# Swapping residues in a minibinder against a Parcubacteria nuclease domain

The target is the Phage-Barnase-EndoU-ColicinE5/D-RelE like nuclease 2 domain-containing protein from the Parcubacteria group.

Target sequence: MFDNNTHCPYYWIKERFVSPFGTIELTAEREKHIVLFHPEVRGQRKHVNATLAEPEVIRRSRFDPKVFILYRMISQGKYLAVVVKTNHRNFILTAYLTRNIQQS

Starting binder: MEDLEIEFWNLFDELNAALRQYAEQKQEDKEAKDLFWRVMDKYIAKAFDEEEEVDLETLMKKMEEMIKDIKNGTIDYKEYL

Modelled complex:
């Protein structure tokens, strides 16, 4: 059984999520990064699942057409944003809480 | 290339952490907490809206400068709003 300490393989897939883009992967490295920089997202796995499975808003990055932010409201005036990179493999870049969803 | 977008999001995450730490230090200061949210919203908008024609590298340099100023205690949030 793997644990969450520093000897986990860098490329190890911690979890897979269903989404409109297909399967989206969360690597051990990305999870560690997100927890380190966005501790407010810790324990929000149900909201991550919901946001990826049924996003309320999807925005595309103007810098990279393969990068999207998926948004879903988790409480009044507060959204979970999950940033994904889509390629032949889709993976989570980061996740964070925000009060604003950018409209096109 | 596309690697630059990954670097942007890593830098965005570092900025988010620095701003949150600042807001936590000022937890009784509503103005500081409001500044945190307004700055985060603005930098998200720059990444996804054509509000300004700022290239990715220029945006990243501004974010790096903000992180540096926060850590040094010299941040002037009005400069970044």

All structures and outcomes here are computed predictions, not measurements.

## Design 1

Is the binder predicted to be weaker or stronger with D55V?

Result: Weaker. Binder loop residue D55 only grazes target F63, yet with valine the binder finds no reliable placement, which so faint a contact cannot explain. The starting binder remains the parent, the best design so far.

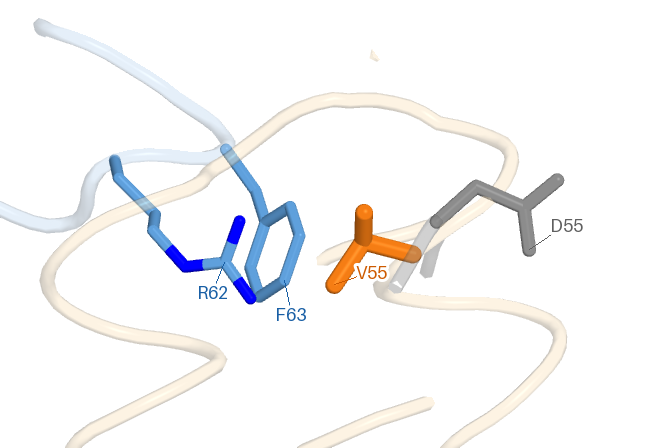
D55V overlaid on the parent's pose near target R62 and F63, with the old side chain gray, the new orange and target residues blue. Each close-up shows one of several predicted models, with close polar atoms joined by dashes; the text follows the consensus of the predictions, so the two can differ.

## Design 2

Does E5K+E14Y help or harm predicted binding?

Result: It harms it greatly, and the parent stays. In binder helix 1, E5 hydrogen-bonds to target S61 and rests against D64 and V67, while E14 lies against target F37. The variant has no dependable pose, and either swap could be responsible.

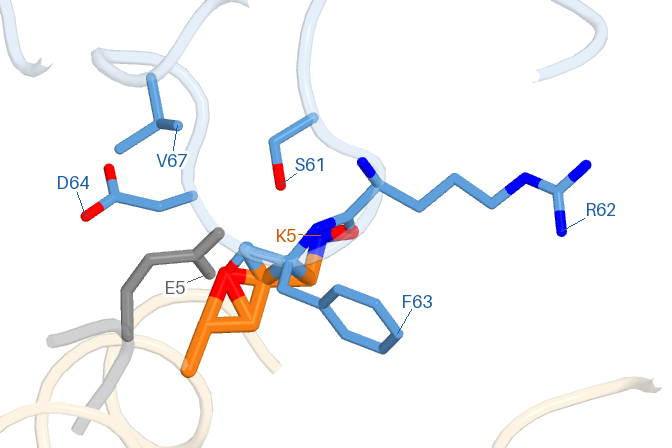
E5K beside target S61, D64 and V67.

## Design 3

What is the predicted effect of E5V on binding?

Result: Neutral, so the parent stays. Valine keeps touching target D64 but gives up target S61 and V67. The glutamate's hydrogen bond therefore seems dispensable.

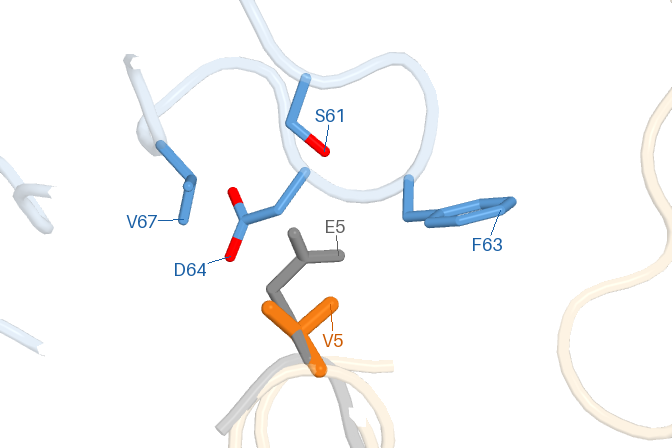
E5V near target S61, D64 and V67.

## Design 4

Is modelled binding weaker or stronger with D13V+L56I?

Result: Weaker, and both swaps are dropped. In the parent, D13 hydrogen-bonds to target H33, H38 and T94, and helix 3's L56 touches target F63. The variant's pose is uncertain. Valine's side chain cannot make those bonds, a plausible but unisolated cause.

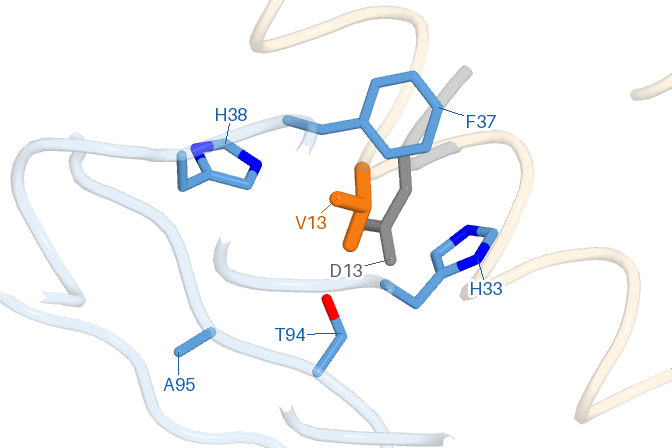
D13V among target H33, F37, H38 and T94.

## Design 5

Is E2L+F12T expected to help or harm binding?

Result: Neither, really, and the parent stays. The binder loses E2's salt bridge to target K85 and F12's contact with target Y96. Binder D3 picks up the bridge, perhaps compensating.

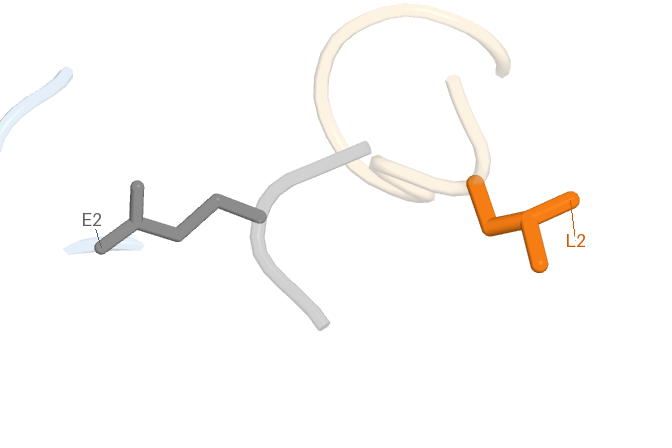
E2L, with the old binder overlaid on the new pose and no target residue near enough to draw.

## Design 6

What does I6L+I44Q do to predicted binding?

Result: It improves it, making this the parent. Binder position 6 still only brushes the target. In helix 2, Q44 retains isoleucine's contact with target Y96 and adds hydrogen bonds to target Y71, Y96 and the N100 backbone. An amide seems to suit these polar groups, though neither swap is tested alone.

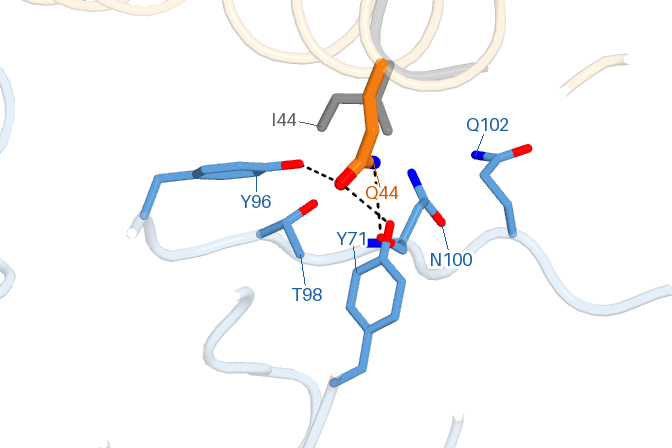
I44Q with target Y71, Y96 and N100.

## Design 7

Does K46A make the modelled interaction weaker or stronger?

Result: Much stronger, and it becomes the parent. Either residue at this helix 2 position hydrogen-bonds to target R62 through its backbone. Binder E5 gains contact with target F63, but the contacts do not explain so large a gain. Removing a positive charge near an arginine may help.

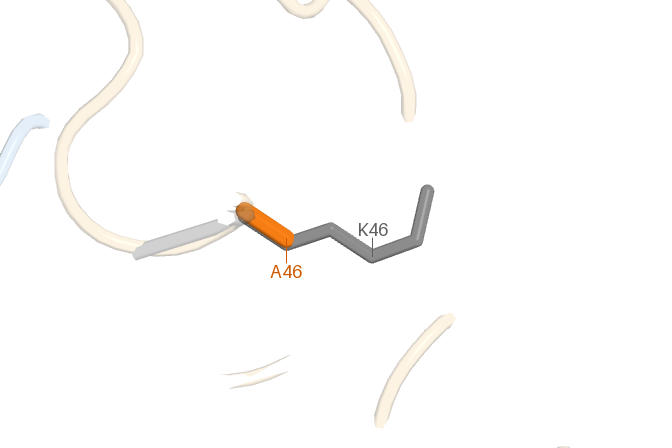
K46A, with no target residue close enough to show.

## Design 8

Does D13Y help or harm computed binding?

Result: It harms it severely and is discarded. No trustworthy pose remains. The small, charged aspartate fits among target H33, H38 and T94, where a bulky tyrosine probably cannot reproduce its hydrogen bonds.

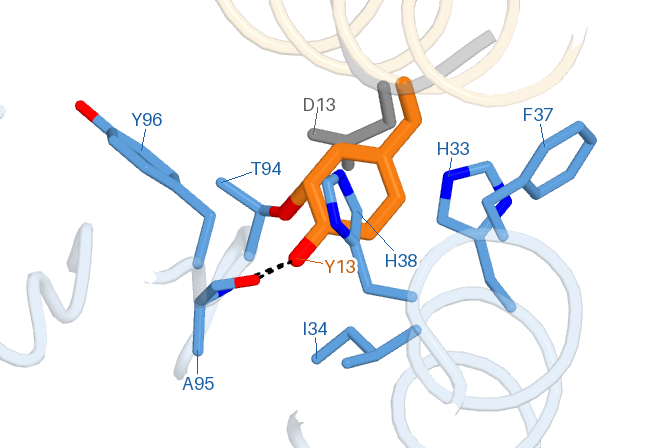
D13Y among target H33, F37, H38 and T94.

## Design 9

What is the expected effect of L6Q+W37E on binding?

Result: Neutral, leaving the parent in place. Binder Q6 settles against target L93, which leucine only skims, while E37 loses tryptophan's contacts with target T98 and R99. Either both changes matter little or they offset each other.

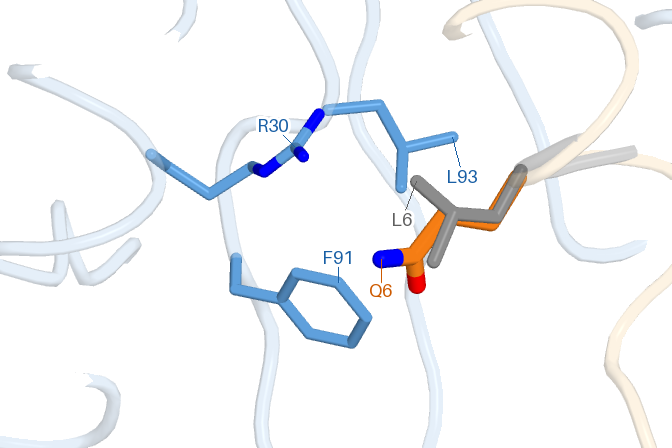
L6Q near target R30, F91 and L93.

## Design 10

Is predicted binding weaker or stronger with M1D+M40N?

Result: Stronger, and both swaps carry forward. Neither methionine holds the target steadily, nor does the binder's new D1. In helix 2, however, N40 hydrogen-bonds to target T98 and the L97 backbone. Satisfying this strand's polar groups is the likelier explanation, though the swaps are not separated.

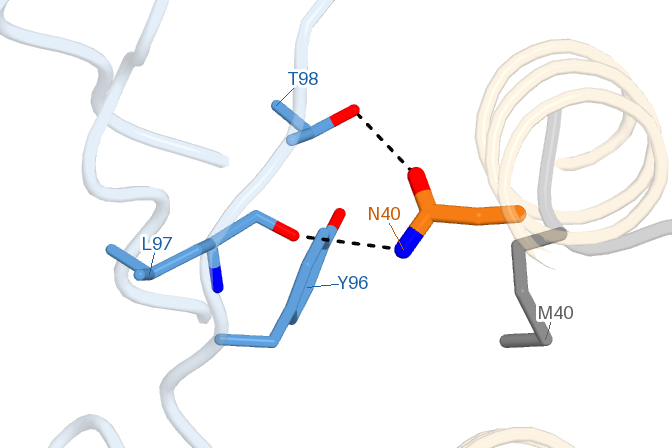
M40N alongside target Y96, L97 and T98.

## Design 11

Is A47M+D55S+D69K predicted to help or harm binding?

Result: It harms it, and the parent stays. Binder M47 keeps alanine's backbone bond to target R62 and adds contact with target F63, which binder E5 and F8 lose. Binder S55 hardly reaches F63, and helix 3's position 69 stays clear of the target.

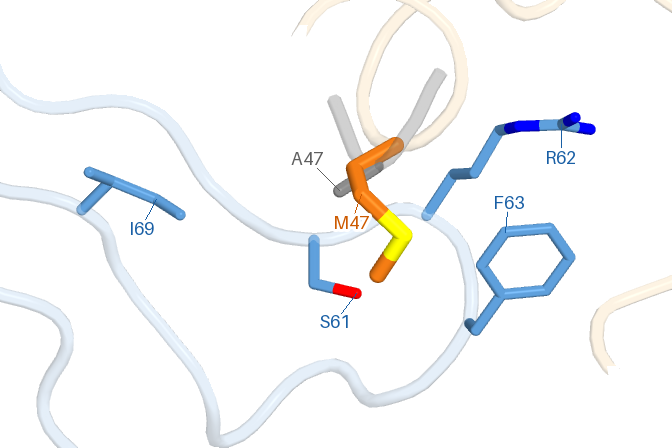
A47M near target S61, R62, F63 and I69.

## Design 12

What is the modelled effect of A47M alone?

Result: Negative, so alanine stays. Again M47 meets target F63 while binder E5 and F8 lose it, and binder N40 loses its bond to target L97. The longer side chain appears to displace useful contacts, which could also account for design 11.

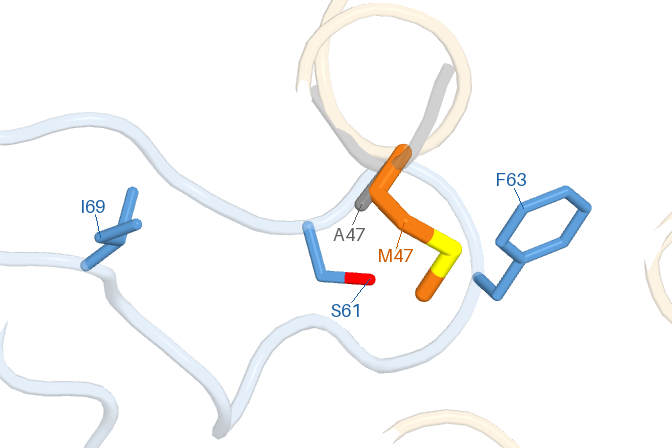
A47M beside target S61, F63 and I69.

## Design 13

Is binding expected to be weaker or stronger with E2S+D55S?

Result: Neither, and the parent stays. Neither binder loop position has a stable contact in the parent, and the serines add only S2's faint touch on target D64 and K85. Position 55 apparently need not be acidic.

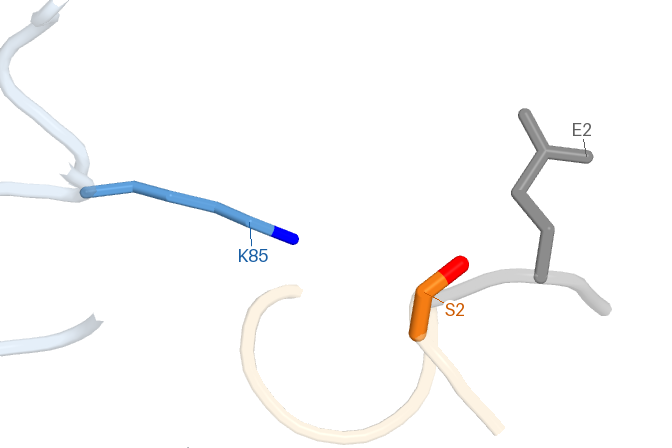
E2S near target K85, with the old binder overlaid on the new pose.

## Design 14

Does N10Y help or harm modelled binding?

Result: It harms it and is dropped. In binder helix 1, N10 hydrogen-bonds to target R30 and H33. Tyrosine still leans on H33 but makes neither bond, suggesting that this spot favors a compact polar group.

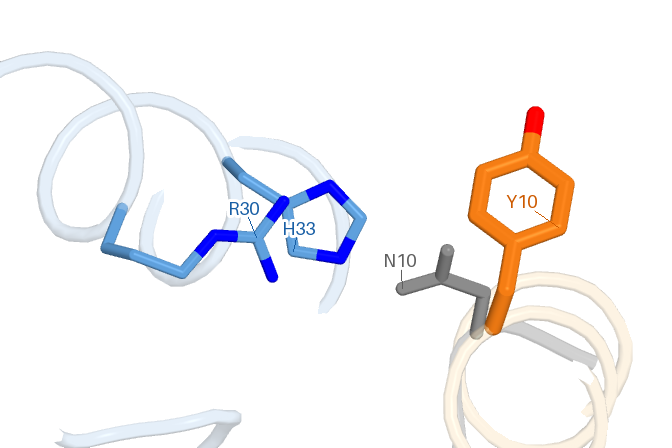
N10Y facing target R30 and H33.

## Design 15

How does W9F affect predicted binding?

Result: Very negatively, so tryptophan stays. From binder helix 1, W9 spans target I69, V83, T94 and Y96. Phenylalanine keeps V83 and T94 but misses I69 and Y96. Its smaller ring probably underfills this largely hydrophobic patch.

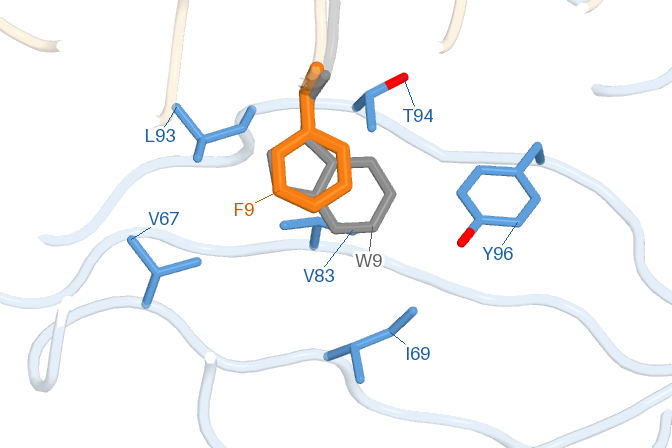
W9F against target I69, V83, T94 and Y96.

## Design 16

Is computed binding weaker or stronger with E52Y?

Result: Neither, and the parent stays. This binder loop position loses its packing against target R62 but keeps its backbone hydrogen bond, which may be the part that matters.

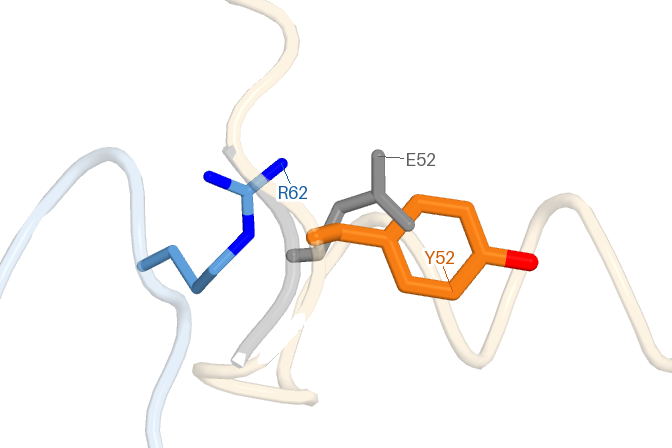
E52Y next to target R62.

## Design 17

Is L56F expected to help or harm binding?

Result: It harms it and is not kept. Both side chains touch target F63, but with phenylalanine, binder E52 loses its backbone bond to target R62. The larger ring may nudge the neighboring binder loop.

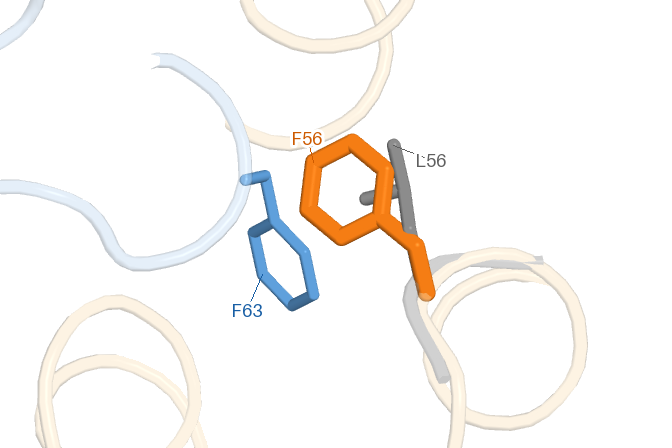
L56F next to target F63.

## Design 18

What is the predicted effect of L4K+W9F?

Result: Strongly negative, and the parent stays. Binder position 4 holds no target residue before or after. Binder F9 reaches target L93 but again misses I69 and Y96. Design 15 suggests that W9F alone accounts for the loss.

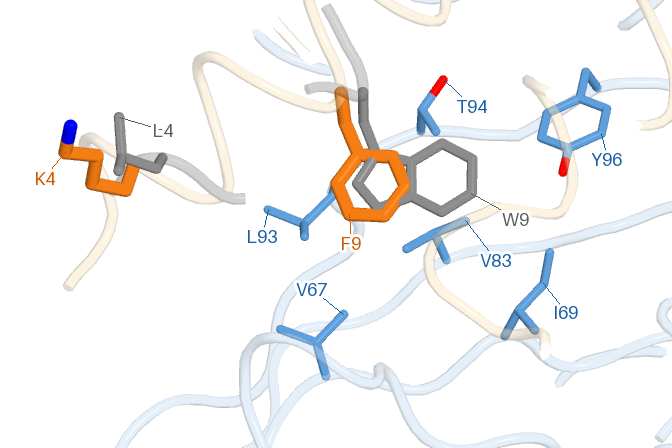
W9F and L4K, with target I69, V83, L93, T94 and Y96.

## Design 19

Is the binder modelled as weaker or stronger with E14M+A45K+L56I?

Result: Stronger, and all are kept. Binder M14 still meets target F37, and I56 still meets target F63. In helix 2, K45 newly skims target N100, Q102 and S104. Methionine may suit an aromatic neighbor better than glutamate does, but no swap is isolated. The presence of L56I here points to D13V as design 4's problem.

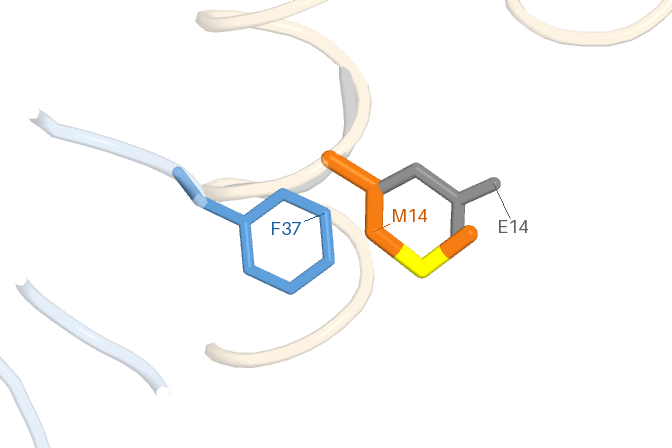
E14M against target F37.

## The final design

Design 19 is the best overall, with a confidently modelled interface and predicted binding far better than the start's. It carries M1D+I6L+E14M+M40N+I44Q+A45K+K46A+L56I.

Final binder: DEDLELEFWNLFDMLNAALRQYAEQKQEDKEAKDLFWRVNDKYQKAAFDEEEEVDIETLMKKMEEMIKDIKNGTIDYKEYL

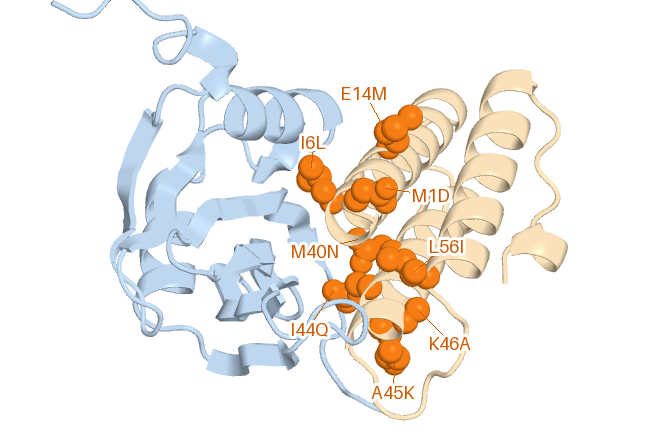
The final complex, with the target pale blue, the binder pale orange and side chains changed from the start as orange spheres.

## What this target wants

Along binder helix 1, the predictions favor tryptophan at 9 to cover target I69, V83, T94 and Y96, aspartate at 13 to bond with target H33, H38 and T94, and asparagine at 10 facing target R30 and H33.

Along helix 2, they favor amides at 40 and 44, bonding to target Y71 and the stretch from Y96 to N100, although both arrive with other swaps. Around target R62 and F63, they favor alanine at binder 46 and 47, backbone hydrogen bonds to the arginine, and leucine or isoleucine at binder 56. Binder positions 2 and 52 look more forgiving.

The predictions argue against a smaller ring at binder 9, tyrosine at 10 or 13, lysine at 46, valine at 55, and added bulk at 47 or 56.